# Reshaping an antibody interface against a DUF4325 protein

The target was a DUF4325 domain-containing protein from *Fusobacterium*, possibly a single domain of it. Its binding site comprised two helical stretches and adjoining loops, mixing hydrophobic and charged side chains.

Target sequence: MKIKVFEIIGGQFAVSAEKGKTLYDSIVKNISLGEIPIILDFEGIEMTISTFFNLAYGELFKDYTEEEVEKLVKFENAKEISLSQIKQVKINALKLYRRGVD

Starting antibody Fv: VH: QVQLQHSGGGLEQPGGSLRISCAASGFTGPFPISSWVRQAPGKGLQWVSTIIDDDDSPHYADSVRGRFTVSRDTSKNMVYLQMNSLRVEDTALYYCVKTYGLRQFWGQGTLVTVSS VL: DIQMTQSPATLSVSPGETVTLSCRASQSNTYSVAWYRHKAGQAPMILVSGIFPRSSGAPARFSGSGYGTEFTLTITSLQSEDFAVYYCLQHSNGLYTFGQGTKVEVK

Folding the sequences together gives this model.
């Protein structure tokens, strides 16, 4: 299932927790429908911040292991700075939610 | 602990109507997906309908389309199945199923019997 | 619509055996096949959910596999609670199709 992030958050700026929550809810909905893996397409997104990814992506590690999240969610057309933010958000989320045991 | 409680059900005549419902407790978020699955005596599981949180067009199995209507009340964490123009073949144990991500929660079911 | 065909219809086996149940989809489906165990008098239990070989909380003896139109559930070292009916499920775009079930019974 390909999700156009631009359409889900309604614009080019992924710069708030609220927009992150909106994308998170869309991801969980598609997992619930069995429309997996989910491909997040960042075409048209001009700016992202770590707060956005903490909600959109980092929260998944609360319910799913690292291996599960890596199979459920894929990224396309993300800028290098966004990929760096995603990587750091994952590291922090694993420490917060998956410490010790998966 | 998530629990799904059924209500409604019982005996009805062919051509009659029943409404069954399902309430969730022990879960604070909305469920994106709620479904009805039934099992007729001596038969396997059969999907009946699905309602999606933000979809105006619920989904129905061909055998019930036009006769059954699925709906929800998010404020009461309830899902409903309005069953009209009942037929004998609608006799079954009806399960409520709620899905959140990879997790599914099943109720114990409510029996609907349609006979003359 | 997609049809799901399970085989065998009935399987007679002894406790401790390893069994493999089969499910064939009428159309290709890589990611949307789930497996359920249904014991009489209880709600069905999900064992496998889509792309994962086993659902979280399911016993380790259950493993799902498959690609395209062919899907399997393997049960290693059958326990007493595993004598039940098993269903595969496919879904796409909010439409769901169960297989007709495989009954696993004690020999």
């Amino acid at each position: 299932m390909k999700i156009k992030v631009f359409e889900i958050i309604g614009g080019q700026f992924a710069v708030s927790a609220e927009k992150g929550k909106t994308l998170y809810d869309s991801i969980v909905k598609n997992i619930s429908l069995g429309e997996i893996p989910i491909i997040l397409d960042f075409e048209g997104i001009e700016m992202t911040i770590s707060t956005f990814f903490n909600l959109a992506y980092g929260e998944l590690f609360k319910d799913y292991t690292e291996e599960e999240v890596e199979k459920l969610v894929k990224f396309e057309n993300a800028k290098e700075i966004s990929l760096s933010q995603i990587k750091q958000v994952k590291i922090n989320a694993l420490k917060l939610y998956r410490r010790g045991v998966d | 602990q998530v629990q799904l409680q059924h209500s409604g059900g019982g005996l009805e005549q062919p051509g009659g109507s029943l409404r069954i419902s399902c309430a969730a407790s022990g879960f604070t978020g909305p469920f994106p997906i709620s479904s009805w699955v039934r099992q007729a005596p001596g038969k396997g599981l059969q999907w009946v309908s699905t309602i999606i949180d933000d979809d105006d067009s619920p989904h129905y199995a061909d055998s019930v389309r036009g006769r059954f209507t699925v709906s929800r009340d998010t404020s009461k964490n309830m899902v409903y199945l309005q069953m009209n123009s009942l037929r004998v073949e609608d006799t079954a144990l009806y399960y409520c199923v709620k899905t959140y991500g990879l997790r599914q929660f099943w109720g114990q079911g409510t029996l609907v019997t349609v006979s003359s | 619509d997609i049809q799901m065909t399970q085989s065998p219809a009935t399987l007679s086996v002894s406790p401790g055996e390893t069994v493999t149940l089969s499910c064939r989809a009428s159309q290709s489906n890589t990611y949307s096949v789930a497996w359920y165990r249904h014991k009489a008098g209880q709600a069905p239990m999900i064992l496998v959910s889509g792309i994962f070989p086993r659902s979280s909380g399911a016993p380790a003896r259950f493993s799902g596999s498959g690609y395209g139109t062919e899907f399997t559930l393997t049960i290693t070292s059958l326990q007493s609670e595993d004598f039940a009916v098993y269903y595969c499920l496919q879904h796409s775009n909010g439409l769901y199709t169960f297989g007709q079930g495989t009954k696993v019974e004690v020999k």

All complexes were modelled, and every binding outcome was predicted from those models rather than measured. H: and L: mark the antibody's heavy and light chains, each numbered sequentially; unprefixed residues belong to the target. Each trial modified the best design so far, called the reference.

## Trial 1

H:Pro32→Leu/H:Tyr100→Val replaced a proline resting against Lys29 and Ser32, and a tyrosine that touched Val28 and hydrogen-bonded to Tyr24. With these changes, the binder was expected to bind less tightly. No reliable pose emerged, but valine cannot supply tyrosine's hydroxyl, which may have contributed.

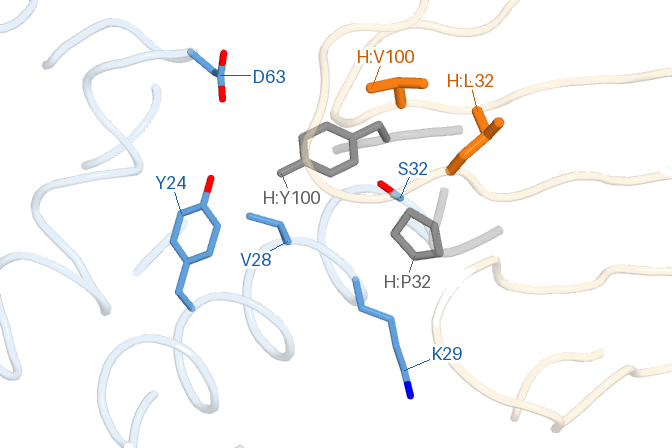
H:Tyr100→Val and H:Pro32→Leu are shown with old side chains gray, new ones orange, and target residues, including Tyr24, Val28, Lys29 and Ser32, blue. These views use one predicted model apiece and draw its polar contacts as dashes; the text goes by what most predictions agree on, which may be fewer bonds.

## Trial 2

H:Ile52→Tyr/H:Leu102→Pro altered an isoleucine touching Leu33 and a leucine nestled among Ile31, Tyr64 and Leu72, its backbone hydrogen-bonded to Tyr64. The variant was predicted to be a far worse binder than the reference. Its placement was uncertain; proline, which restricts the backbone and lacks an amide hydrogen, may have distorted CDR-H3.

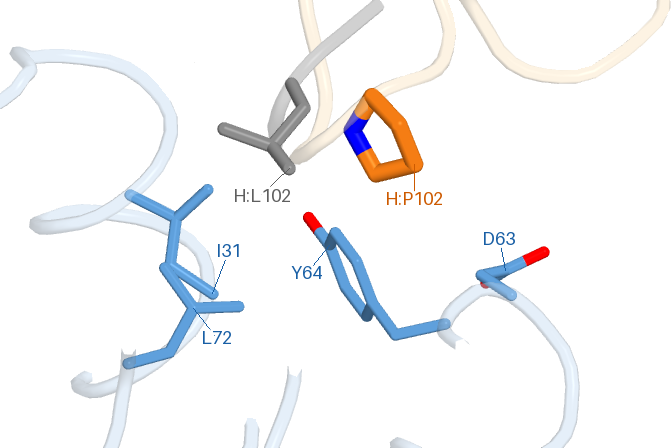
H:Leu102→Pro is shown with target Ile31, Tyr64 and Leu72.

## Trial 3

H:Ile52→Thr/H:Tyr100→Phe/H:Gly101→Tyr/H:Leu102→Phe revisited three of those contact residues, plus a glycine whose backbone bonded to Ser32. The variant was predicted to bind much worse. It could not be placed confidently, so crowding by the new rings remained only a possible explanation.

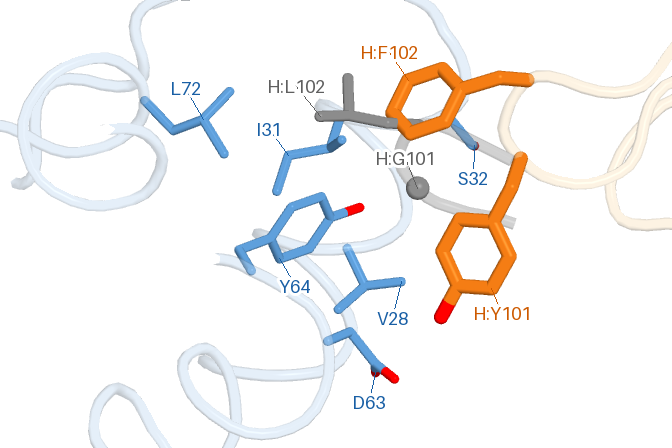
H:Gly101→Tyr and H:Leu102→Phe are shown with target Ile31, Ser32, Tyr64 and Leu72.

## Trial 4

L:His91→Val/L:Gly94→Trp replaced a histidine hydrogen-bonded to the Leu33 backbone and a glycine without steady contact. With this pair, weaker binding was expected. The model gave no dependable pose; valine's inability to make that bond or tryptophan's bulk could have been responsible.

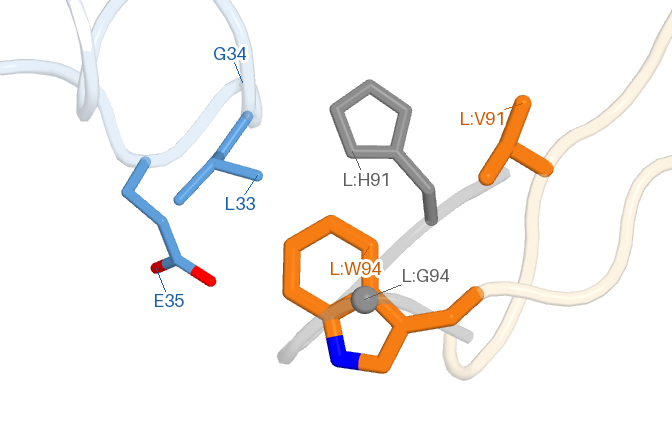
L:His91→Val and L:Gly94→Trp are shown with target Leu33, Gly34 and Glu35.

## Trial 5

H:Ile33→Leu/L:Ser92→Lys changed an isoleucine lying against Ser32 and Leu33, and a serine with no lasting contact. The variant was a better predicted binder and became the reference. Leucine kept both contacts, while lysine just reached Glu35. A closer hydrophobic fit or charge attraction may have helped.

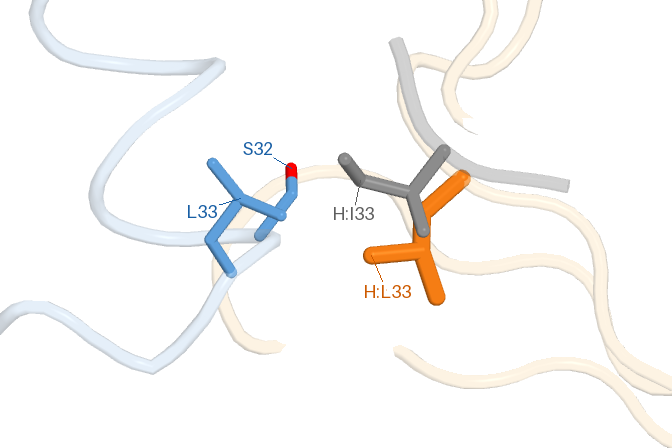
H:Ile33→Leu is shown with target Ser32 and Leu33.

## Trial 6

L:Pro53→Asn/L:Gly94→Tyr altered residues that grazed Lys71 and Leu33, respectively. The variant was predicted to bind worse. Asparagine still grazed Lys71, tyrosine packed against Leu33, and L:Ser32 met Gly34. These added contacts did not explain the loss.

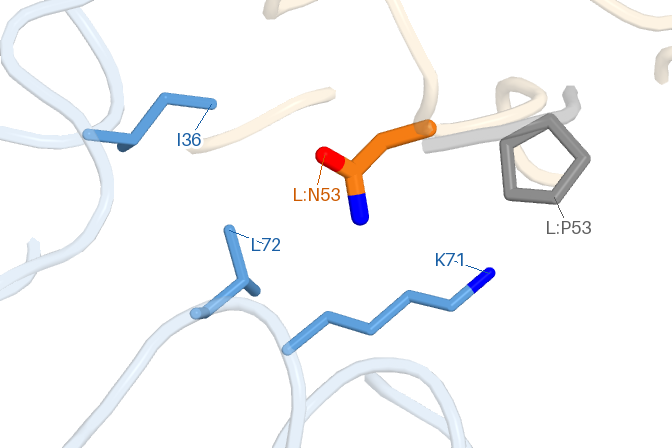
L:Pro53→Asn is shown with target Ile36, Lys71 and Leu72.

## Trial 7

H:Gly101→His/L:Phe52→Trp enlarged the glycine bonded to Ser32 and a phenylalanine lying across Glu68, Lys71 and Leu72. With both changes, the binder was expected to bind less tightly.

Histidine kept the backbone bond, touched Val28 and hydrogen-bonded to Tyr64, and the light chain gained contacts elsewhere. Tryptophan, however, only brushed Lys71. Losing phenylalanine's broad packing probably outweighed the gains.

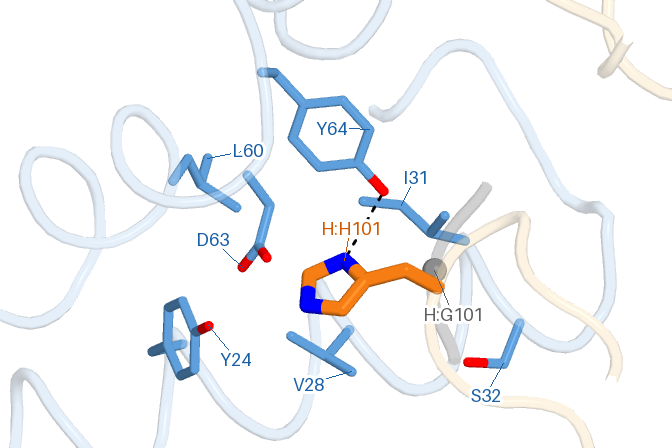
H:Gly101→His is shown with target Val28, Ser32 and Tyr64.

## Trial 8

H:Thr99→Arg/H:Gly101→Pro/L:Phe52→Tyr/L:Pro53→Val changed two heavy-chain residues contacting Ser32 and two light-chain residues beside Lys71. The variant was computed to be a much poorer binder than the reference. No trustworthy pose resulted; a long, charged arginine and a rigid proline may have disrupted the fit around Ser32.

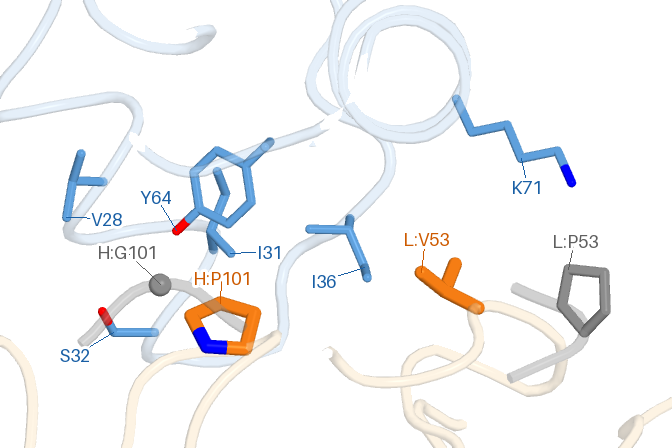
H:Gly101→Pro and L:Pro53→Val are shown with target Ser32, Tyr64 and Lys71.

## Trial 9

H:Pro32→Ile/H:Ile52→Phe/L:Tyr31→Val/L:Gly50→Phe altered heavy-chain packing against Lys29, Ser32 and Leu33, along with two light-chain residues lacking steady contacts. The variant was predicted to bind far worse. Its pose was unresolved, though the larger heavy-chain residues might have crowded the helix.

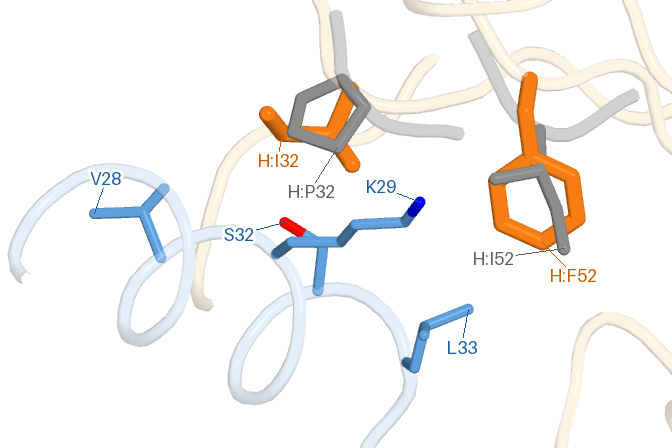
H:Pro32→Ile and H:Ile52→Phe are shown with target Lys29, Ser32 and Leu33.

## Trial 10

H:Thr99→Asp/H:Tyr100→Lys/H:Leu102→Ile/L:Ile51→Lys replaced three CDR-H3 residues covering Val28, Ile31, Ser32, Tyr64 and Leu72, and an isoleucine skimming Ile36, Pro37 and Lys71. With these changes, far weaker binding was expected. There was no convincing pose, but placing three charges near largely hydrophobic surface was plausibly costly.

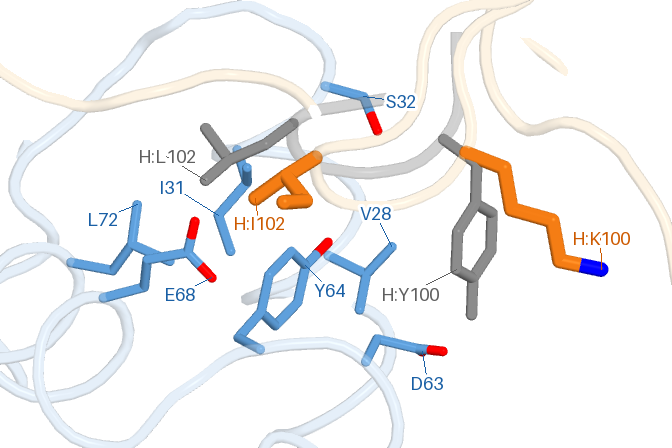
H:Leu102→Ile and H:Tyr100→Lys are shown with target Val28, Ile31, Tyr64 and Leu72.

## Trial 11

L:Phe52→Glu/L:Asn93→Tyr replaced the ring spanning Glu68, Lys71 and Leu72, and an asparagine lightly touching Leu33 and Glu35. The variant was a worse predicted binder than the reference.

Glutamate formed a salt bridge with Lys71, while tyrosine packed against Glu35 and bonded through its backbone to Leu33 and Glu35. These and other new contacts apparently could not repay the lost aromatic packing.

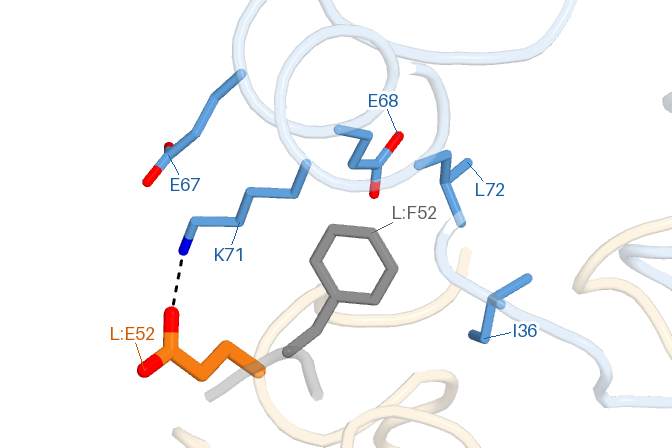
L:Phe52→Glu is shown with target Glu68, Lys71 and Leu72.

## Trial 12

L:Ser49→Asn/L:Asn93→Met changed a framework serine without steady contact and the same lightly engaged asparagine. The variant was predicted to bind about as well, so the reference stayed.

Methionine made the contacts tyrosine had, L:Asn49 grazed Glu68, and L:Tyr31 hydrogen-bonded to Glu35. The additions seemed worth little, perhaps because surface hydrogen bonds merely replace bonds to water.

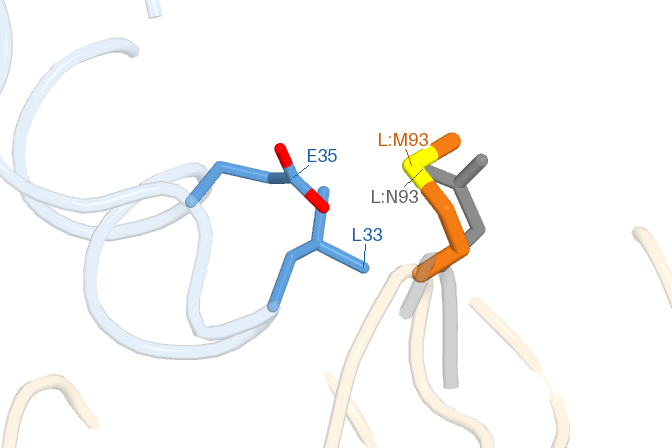
L:Asn93→Met is shown with target Leu33 and Glu35.

## Trial 13

H:Thr99→Val/L:Pro53→His replaced the threonine against Ser32 and the proline grazing Lys71. With this pair, the binder was expected to bind much more tightly, and it became the reference.

Valine retained the Ser32 contact, histidine packed against Tyr64 and hydrogen-bonded to Glu68, and H:Leu102 reached Ile36. Valine resembles threonine in shape but has no hydroxyl to bury, while histidine engaged more of the site. Either could have driven the gain.

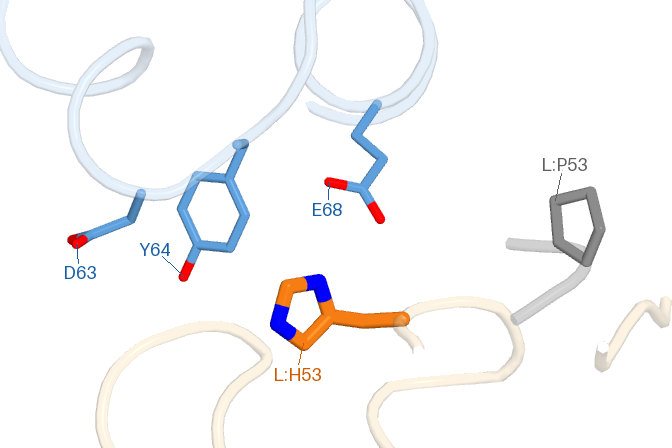
L:Pro53→His is shown with target Asp63, Tyr64 and Glu68.

## Trial 14

H:Gly29→Arg/H:Asp56→Gly altered two residues with no consistent target contact. The variant was predicted to be a better binder and became the reference. Arginine lay near the like-charged Lys62, glycine made no steady contact, and H:Leu102 lost Ile36. The contacts left this improvement unexplained.

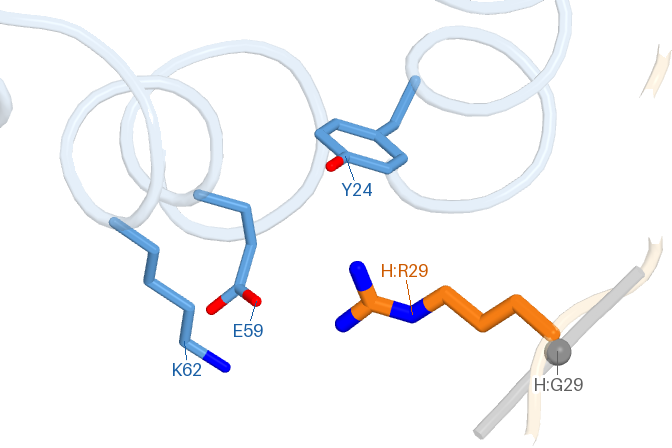
H:Gly29→Arg is shown with target Tyr24, Glu59 and Lys62.

## Trial 15

H:Arg103→Met/L:Ile51→Ala/L:His91→Phe/L:Asn93→Gly spanned three loops. In the reference, the arginine formed a salt bridge with Asp63, the isoleucine had no steady contact, and the histidine and asparagine bonded to the backbones of Ser32 and Leu33, respectively. The variant was predicted to bind better and was kept.

Methionine only brushed Asp63, but H:Arg29 took over the salt bridge. Phenylalanine covered Ser32, Leu33 and Gly34; glycine's backbone bonded to Leu33 and Glu35; alanine stayed unengaged. H:Tyr100 also regained its bond to Tyr24, and L:Thr30 met Pro37. Broader packing with a preserved charge pair plausibly helped.

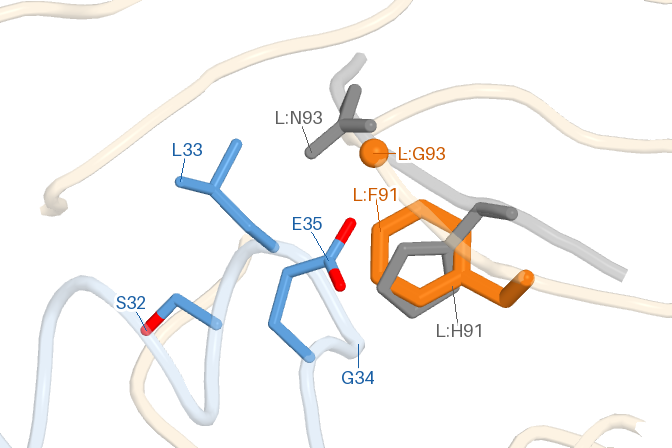
L:His91→Phe and L:Asn93→Gly are shown with target Ser32, Leu33, Gly34 and Glu35.

## What the target wants

The best design carried the changes from trials 5, 13, 14 and 15 and was predicted to bind far better than the start, with a confidently modelled interface.

Final design: VH: QVQLQHSGGGLEQPGGSLRISCAASGFTRPFPLSSWVRQAPGKGLQWVSTIIDDDGSPHYADSVRGRFTVSRDTSKNMVYLQMNSLRVEDTALYYCVKVYGLMQFWGQGTLVTVSS VL: DIQMTQSPATLSVSPGETVTLSCRASQSNTYSVAWYRHKAGQAPMILVSGAFHRSSGAPARFSGSGYGTEFTLTITSLQSEDFAVYYCLQFKGGLYTFGQGTKVEVK

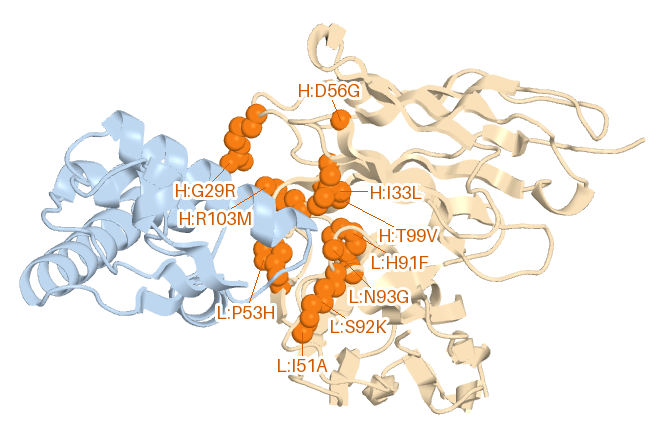
The final complex is shown with the target pale blue, the binder pale orange, and side chains differing from the start as orange spheres.

Because changes always came in groups, preferences at single positions are inferences. The predictions favored a largely hydrophobic center: H:Leu102 among Ile31, Tyr64 and Leu72; H:Tyr100 against Val28 and Tyr24; and L:Phe52 across Glu68, Lys71 and Leu72. Around Ser32 and Leu33, they favored nonpolar H:Pro32, H:Leu33, H:Ile52, H:Val99 and L:Phe91, with H:Gly101, L:Gly93 and L:Gly94 supplying backbone hydrogen bonds.

At the edges, the favored design paired H:Asp54 with Lys29, H:Arg29 with Asp63, L:His53 with Glu68, and L:Lys92 with Glu35. The predictions disfavored variants with charges or prolines in heavy-chain positions 99–102, bulk in place of H:Gly101 or L:Gly94, or replacements for H:Ile52, H:Leu102 or L:Phe52, even by similar side chains.